Side-chain preferences at an antibody interface with a Rhizobiaceae head decoration protein

The surface covered by the antibody Fv comprises two helical stretches and nearby loops of the target, a head decoration protein from Rhizobiaceae. The heavy chain mainly meets one helix and the loops, while the light chain lies across the other helix. All structures and effects on binding described here come from a prediction model and are plausible estimates, with nothing measured.

Target sequence: MVYTAPKLAGNFVLVEVHEILSRDEYTLKQDAAEYKVGTLVISEYATGAKTGKYVRATQTLVDAEAGADFAVVFDNVDASAADTKAAVFHQLGVVKGANLVLDASITVAETKALLAKQTIKVL

Starting design: VH: QVQLQQPGAELVKPGASVKLSCKASGYTFTNYRIHWVKQRPGHGLEWIGEIFPGYGSANYNEKIQKKATLTADKSSSTAFMQLSSLTSEDSAVYYCARGQSGLRLGVWGAGTTVTVSS VL: DILLTQSPAILSVSPGERVSFSCRASQSVLLFLHWYQQRTNGSPRLLIKYAEILMSGIPSRFSGSGSGTDFTLSINSVESEDIANYYCQQGLSLPVTFGSGTKLEIK

The two are predicted to dock like this:
Amino acid sequence: MVYTAPKLAGNFVLVEVHEILSRDEYTLKQDAAEYKVGTLVISEYATGAKTGKYVRATQTLVDAEAGADFAVVFDNVDASAADTKAAVFHQLGVVKGANLVLDASITVAETKALLAKQTIKVL
Amino acid sequence: QVQLQQPGAELVKPGASVKLSCKASGYTFTNYRIHWVKQRPGHGLEWIGEIFPGYGSANYNEKIQKKATLTADKSSSTAFMQLSSLTSEDSAVYYCARGQSGLRLGVWGAGTTVTVSS
Amino acid sequence: DILLTQSPAILSVSPGERVSFSCRASQSVLLFLHWYQQRTNGSPRLLIKYAEILMSGIPSRFSGSGSGTDFTLSINSVESEDIANYYCQQGLSLPVTFGSGTKLEIK
């Protein structure tokens, strides 16, 4: 009997325009906790400017910078040892809100509004 | 509870300056922006600007005469707005409000009534 | 700047009636539209964030809808405590802008 493991990568994606357009490679900042598939990340700022790294989105970070951008981690990523480049879903598609991994401070309803700026519909 | 405390009134002469305070409590002051909003009698709400106390940067409404300077003191958890060269058109209630995601203003001070009188 | 046009300027209704407040944006603000209540001599109070999300502690008779350029705040059964001015505010881009407001009066 052949067992097919559940596909975890991209389990939140319902529609994407094209993987070359909707996905990209972002640098996830070092974190002792694994970035799970579906994790909402936000662009990191230092001294009023983007650092080029992404961190877990929290209400505090979202509240700090109106110009911040978001992405959804496409697969599980272990960044415990260093900042790590990873595939993310960042634009042009539809995602399943129930499959997003959100910090307790952020609701799916708020995420729907935030991701609309990047032409991502949340269902 | 999150609170923003403002003095109730300021009486100032034309041409003078005034520094309005907004003392925050019940949250980590450096993690949230403070917005300032003007309301003249018989007028609606007019956004003046915002400051991020975490690194002291401010954004201002460029469409109105620049009268305001925004600062923050981390040690006292207090935001300030200095209004300069006051005229009668500056007589208004000035609110501070804590900003949150989507530039929403979730917590407001009671407002300071500034009266510019000759 | 994004202009918000509120209509009508004054709503005068009887207790228990349903009322709706209109806010139109000069360009799309997506879902970045918030509603505030301001009672006489009071500070504004956030009622609804992101067009439709009711803030904690706000009575369920309040609701919001819309996206893009056209937004509606509704009260399904007006009470005397609802006498106030109501403002919409866009939060998509700086500068933050408010509508001119709609005054709710009770007959």

Numbering is sequential along each chain. Residues marked heavy-chain or light-chain belong to the antibody, and their contact partners belong to the target. Each variant is built on and compared with the current lead, initially the starting design.

Heavy-chain S101T alters a CDR-H3 serine that touches V62 and hydrogen-bonds to Q59, E110 and, through backbone, D63. Predicted affinity decreases. Threonine keeps the V62 contact but bonds to the backbone of V62 and E65 instead, suggesting that its extra methyl disturbs a close polar fit.

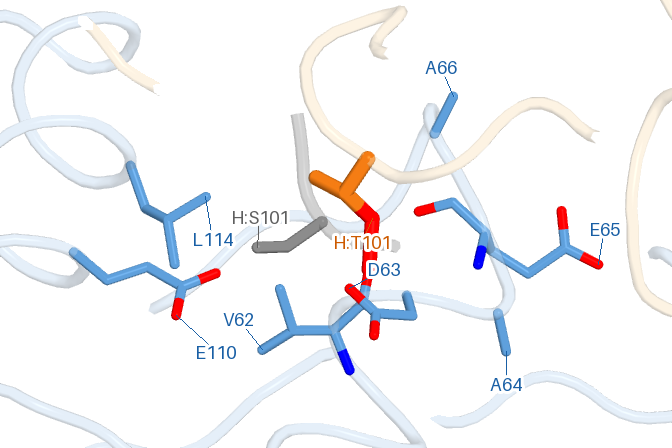
Heavy-chain S101T near target V62, D63, E65 and E110, with the old side chain gray, the new one orange and target residues blue. Here and below, any dashes link polar atoms that lie close in one sampled model; only those that persist from model to model count as bonds in the text.

Heavy-chain N31R + light-chain Y50M replaces an asparagine lying against T60 and a CDR-L2 tyrosine resting on E110 and A113. Predicted affinity decreases sharply. The model cannot place the antibody reliably, and the loss cannot be assigned to either mutation.

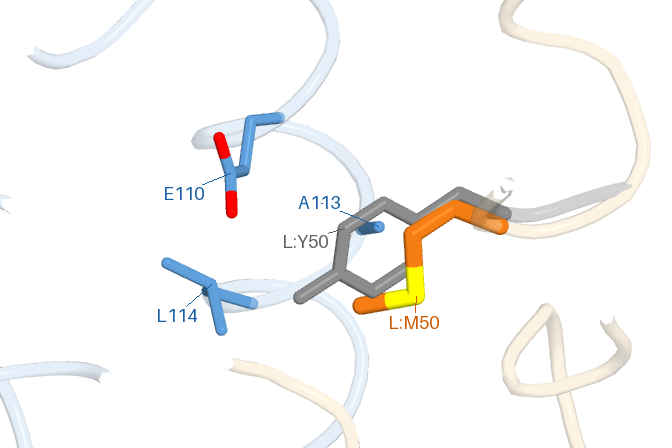
Light-chain Y50M near target E110, A113 and L114.

Light-chain Y50R changes only that tyrosine over E110 and A113. Again there is a large decrease in predicted affinity, and the binding arrangement is uncertain. Although arginine could in principle pair with E110, the helix probably favors the broad face of a ring.

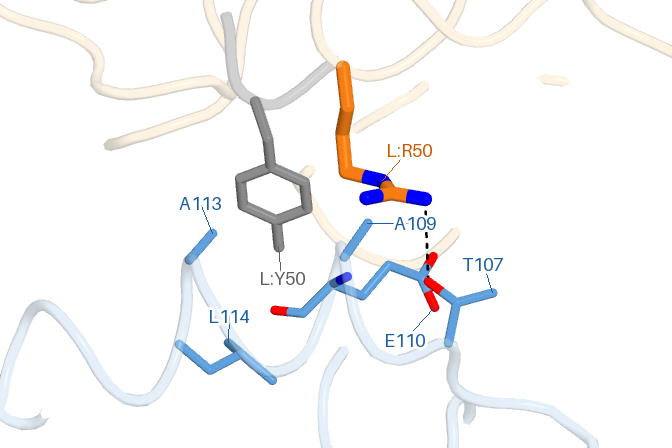
Light-chain Y50R near target A109, E110 and A113.

Heavy-chain F52R exchanges a CDR-H2 ring that contacts A64. Predicted affinity is essentially unchanged, and the lead stays. The arginine forms a salt bridge with E65, which may just offset the lost nonpolar contact.

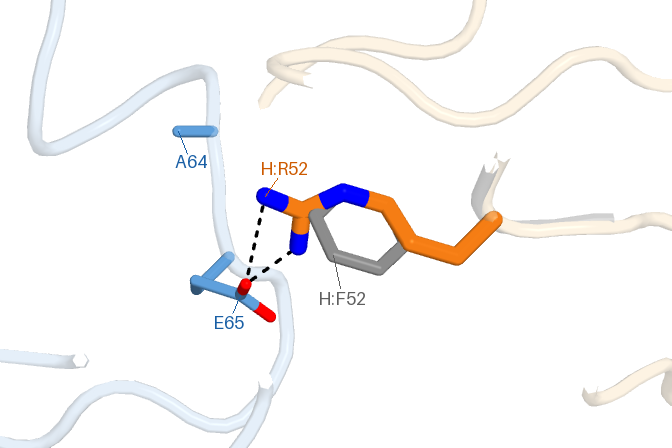
Heavy-chain F52R near target A64 and E65, with the old binder superimposed on the new pose.

Heavy-chain R33N + light-chain L30I removes an arginine that pairs with E65 and bonds to the A64 backbone, along with a leucine touching A116 and K117. The result is a steep decrease in predicted affinity, with no dependable model of the complex. Losing the salt bridge is a plausible cause, but the branching of isoleucine could also contribute.

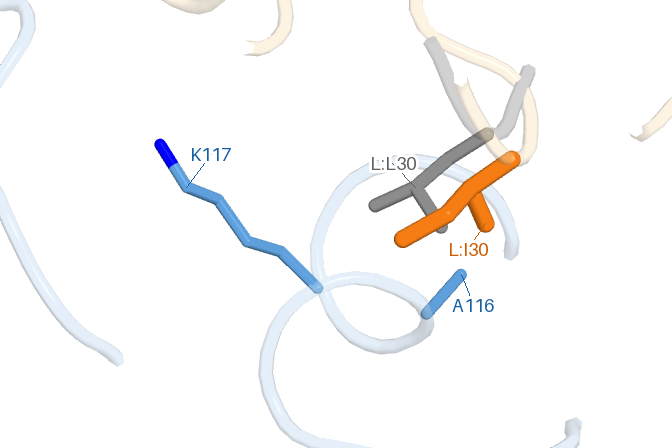
Light-chain L30I near target A116 and K117.

Heavy-chain S101L + light-chain Y50L puts leucine in place of both the serine bonded to Q59, D63 and E110 and the tyrosine over E110 and A113. Predicted affinity decreases greatly, and the antibody's position is unresolved. A hydroxyl-bearing small residue and an aromatic ring disappear together, so their effects cannot be separated.

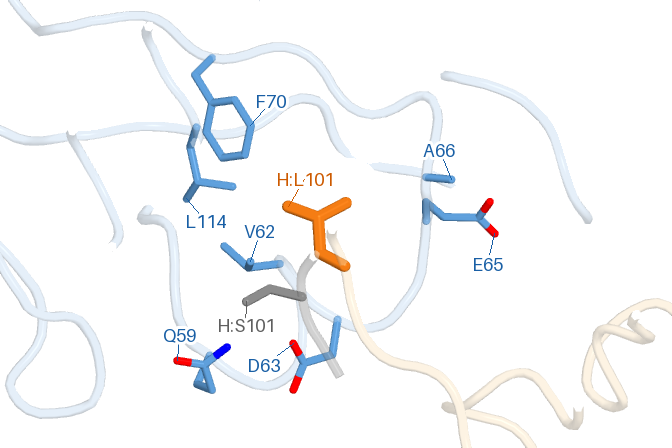
Heavy-chain S101L near target Q59, V62, D63 and E65.

Light-chain L31F enlarges a CDR-L1 leucine lying on K112 and A113. Here predicted affinity decreases. The ring keeps both contacts and reaches A116, while heavy-chain S101 gains a bond between its backbone and that of D63. These added contacts do not explain the loss.

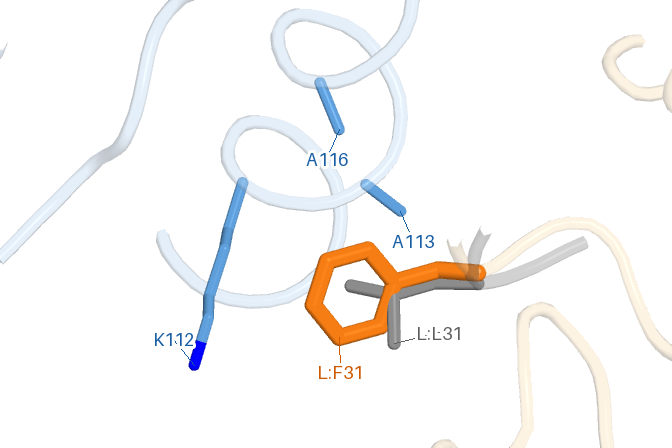
Light-chain L31F near target K112, A113 and A116.

Light-chain L31N makes the same contact with K112 and A113 polar. The decrease in predicted affinity is large, and no trustworthy pose emerges. Taken with phenylalanine, this suggests that the site needs both the nonpolar character and the size of leucine.

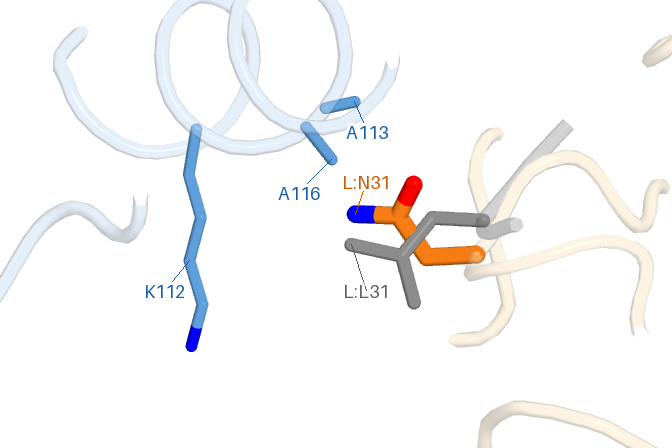
Light-chain L31N near target K112, A113 and A116.

Heavy-chain Y32W replaces a CDR-H1 tyrosine that rests against D63. Predicted affinity decreases severely. With the docking uncertain, new contacts cannot be read, though the larger ring may fit poorly.

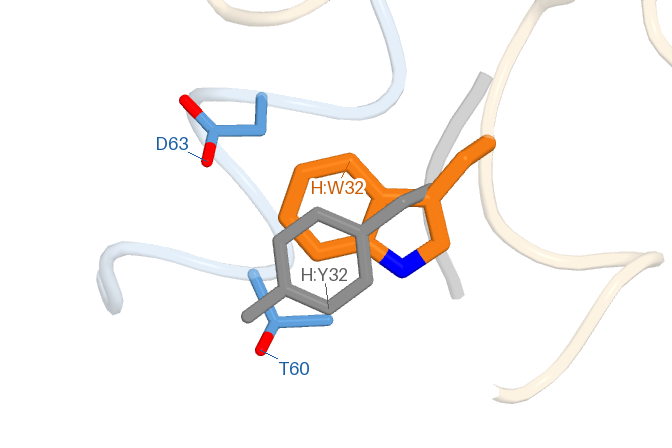
Heavy-chain Y32W near target T60 and D63.

Light-chain F32Y adds a hydroxyl to the ring that contacts A113 and K117. Predicted affinity increases, and this variant becomes the current lead. Tyrosine preserves both contacts and hydrogen-bonds to the A113 backbone, probably gaining a polar anchor without sacrificing packing. Some heavy-chain contacts also differ in this lead, as later variants show.

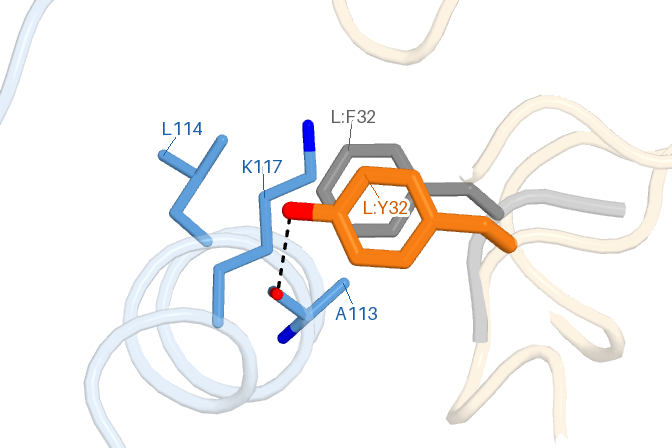
Light-chain F32Y near target A113, L114 and K117.

Heavy-chain Y32R offers a positive charge in place of the ring against D63. Relative to the new lead, predicted affinity decreases. Arginine still touches D63 but forms no salt bridge, so it seems to give up the ring's shape for little return.

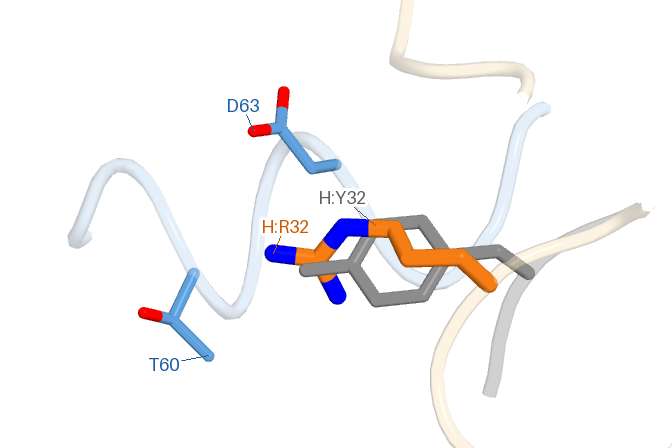
Heavy-chain Y32R near target T60 and D63.

Heavy-chain Y32D + light-chain Y32Q replaces the tyrosine against D63 and the tyrosine that binds A113 and touches K117. Predicted affinity decreases. Aspartate only grazes D63 and A64, while glutamine keeps the backbone bond and the K117 contact but loses packing against A113. Heavy-chain Q100 and S101 lose hydrogen bonds to D63, and heavy-chain Y55 loses one to G48, despite new contacts from heavy-chain F52 and S101. Either missing ring could be responsible.

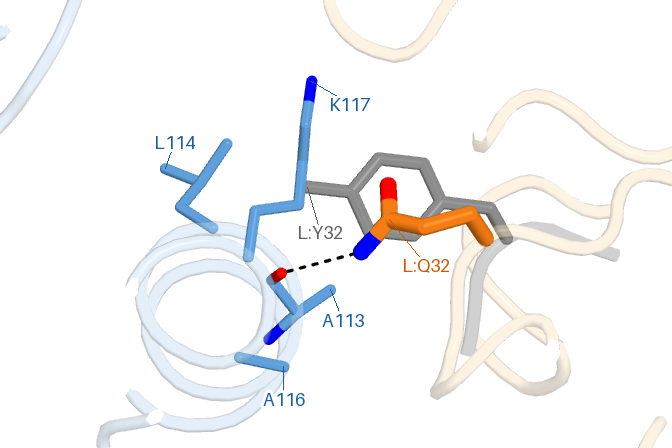
Light-chain Y32Q near target A113, A116 and K117.

Heavy-chain R33E reverses the charge of an arginine that, in the current lead, only brushes A64 and E65. A large decrease in predicted affinity follows, and the complex is no longer modelled reliably. Repulsion from E65 is a likely reason, even though the contact being replaced is faint.

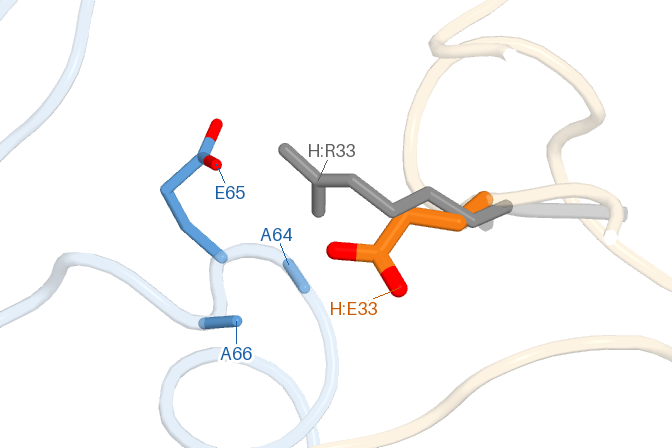
Heavy-chain R33E near target A64, E65 and A66.

Heavy-chain Y32E substitutes an acid for the ring beside D63. Predicted affinity decreases steeply, leaving the pose in doubt. Like charges may repel, but the variant containing aspartate suffers less, and tryptophan and arginine also lose ground. The common explanation is more plausibly the particular fit of tyrosine.

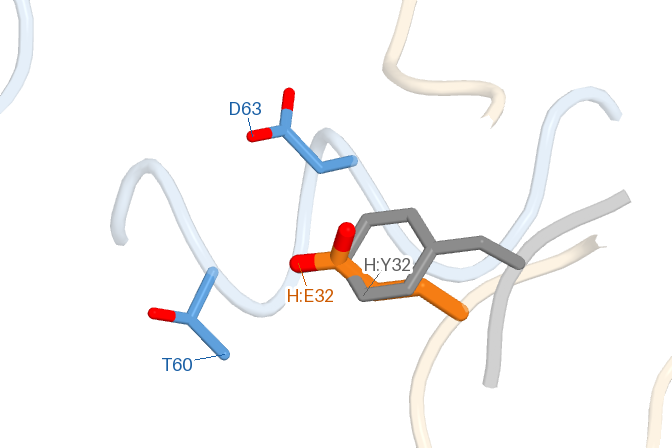
Heavy-chain Y32E near target T60 and D63.

Heavy-chain S101T returns in the current lead, where the serine touches V62 and hydrogen-bonds to D63. As before, predicted affinity decreases. Threonine again bonds to the backbone of V62 and E65 and gives up D63, suggesting a local cost that persists in both backgrounds.

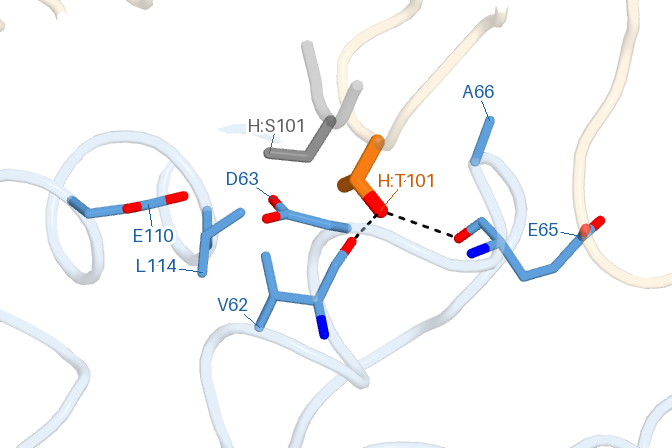
Heavy-chain S101T near target V62, D63 and E65.

Heavy-chain Q100L + R104S changes two CDR-H3 residues that engage D63 in the current lead, glutamine by packing and a hydrogen bond, arginine by a salt bridge. Predicted affinity increases greatly, and both mutations are carried forward. Leucine lies against D63, while the new serine has no lasting target contact. Heavy-chain N31 regains T60, and heavy-chain R33 and F52 regain A64, although hydrogen bonds from heavy-chain Y55 to G48 and heavy-chain S101 to D63 are lost. Less crowding around D63 may let neighboring loops settle better, but neither mutation can be credited alone.

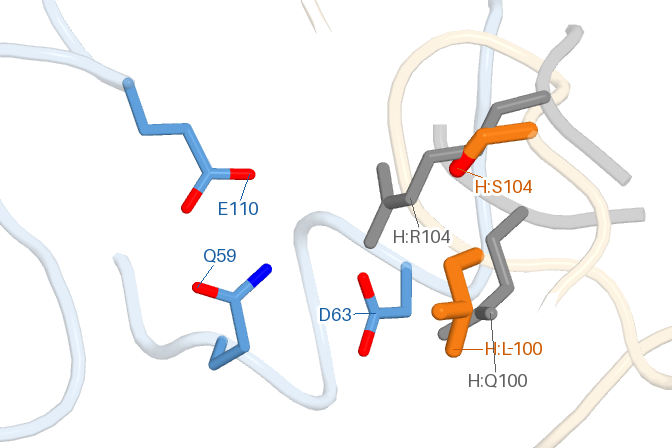
Heavy-chain Q100L + R104S near target Q59, D63 and E110.

Heavy-chain S101N replaces the serine, which now touches V62, bonds to E110 and retains a backbone bond with D63. Predicted affinity decreases sharply. Like threonine, asparagine touches V62 and bonds to the backbone of V62 and E65, and heavy-chain Y55 loses its bond to E65. Side chains larger than serine appear unable to reproduce its interactions.

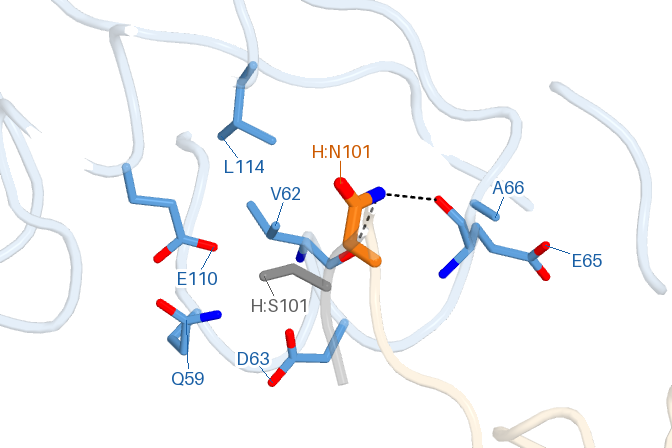
Heavy-chain S101N near target V62, D63, E65 and E110.

The best design overall combines light-chain F32Y with heavy-chain Q100L + R104S. Its interface is modelled with confidence, and its predicted affinity is far above that of the starting design.

Final design: VH: QVQLQQPGAELVKPGASVKLSCKASGYTFTNYRIHWVKQRPGHGLEWIGEIFPGYGSANYNEKIQKKATLTADKSSSTAFMQLSSLTSEDSAVYYCARGLSGLSLGVWGAGTTVTVSS VL: DILLTQSPAILSVSPGERVSFSCRASQSVLLYLHWYQQRTNGSPRLLIKYAEILMSGIPSRFSGSGSGTDFTLSINSVESEDIANYYCQQGLSLPVTFGSGTKLEIK

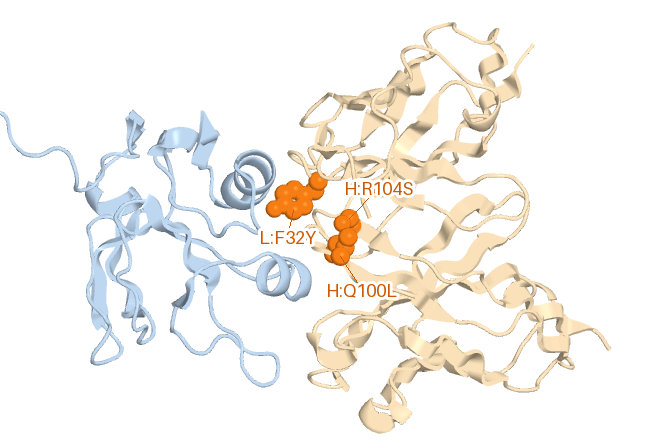
The final complex, with the target pale blue, the binder pale orange and side chains differing from the start shown as orange spheres.

On the target helix running from A109 to K117, the predictions favor well-fitted nonpolar and aromatic side chains: leucine at light-chain 31, tyrosine at light-chain 50, and at light-chain 32 a tyrosine that both covers A113 and bonds to its backbone. Light-chain L30 and L92 contact K117, and light-chain K49 pairs with E110, though none is tested alone.

Around target V62 to E65, they favor tyrosine at heavy-chain 32, a small serine at heavy-chain 101 and arginine at heavy-chain 33 facing E65, which heavy-chain Y55 also binds. Leucine at heavy-chain 100 is favored together with serine at heavy-chain 104, and heavy-chain 52 accepts phenylalanine or arginine. The predictions argue against acids beside D63 and E65, enlarging heavy-chain S101, and trading the interface tyrosines tested here for arginine simply because an acid lies nearby.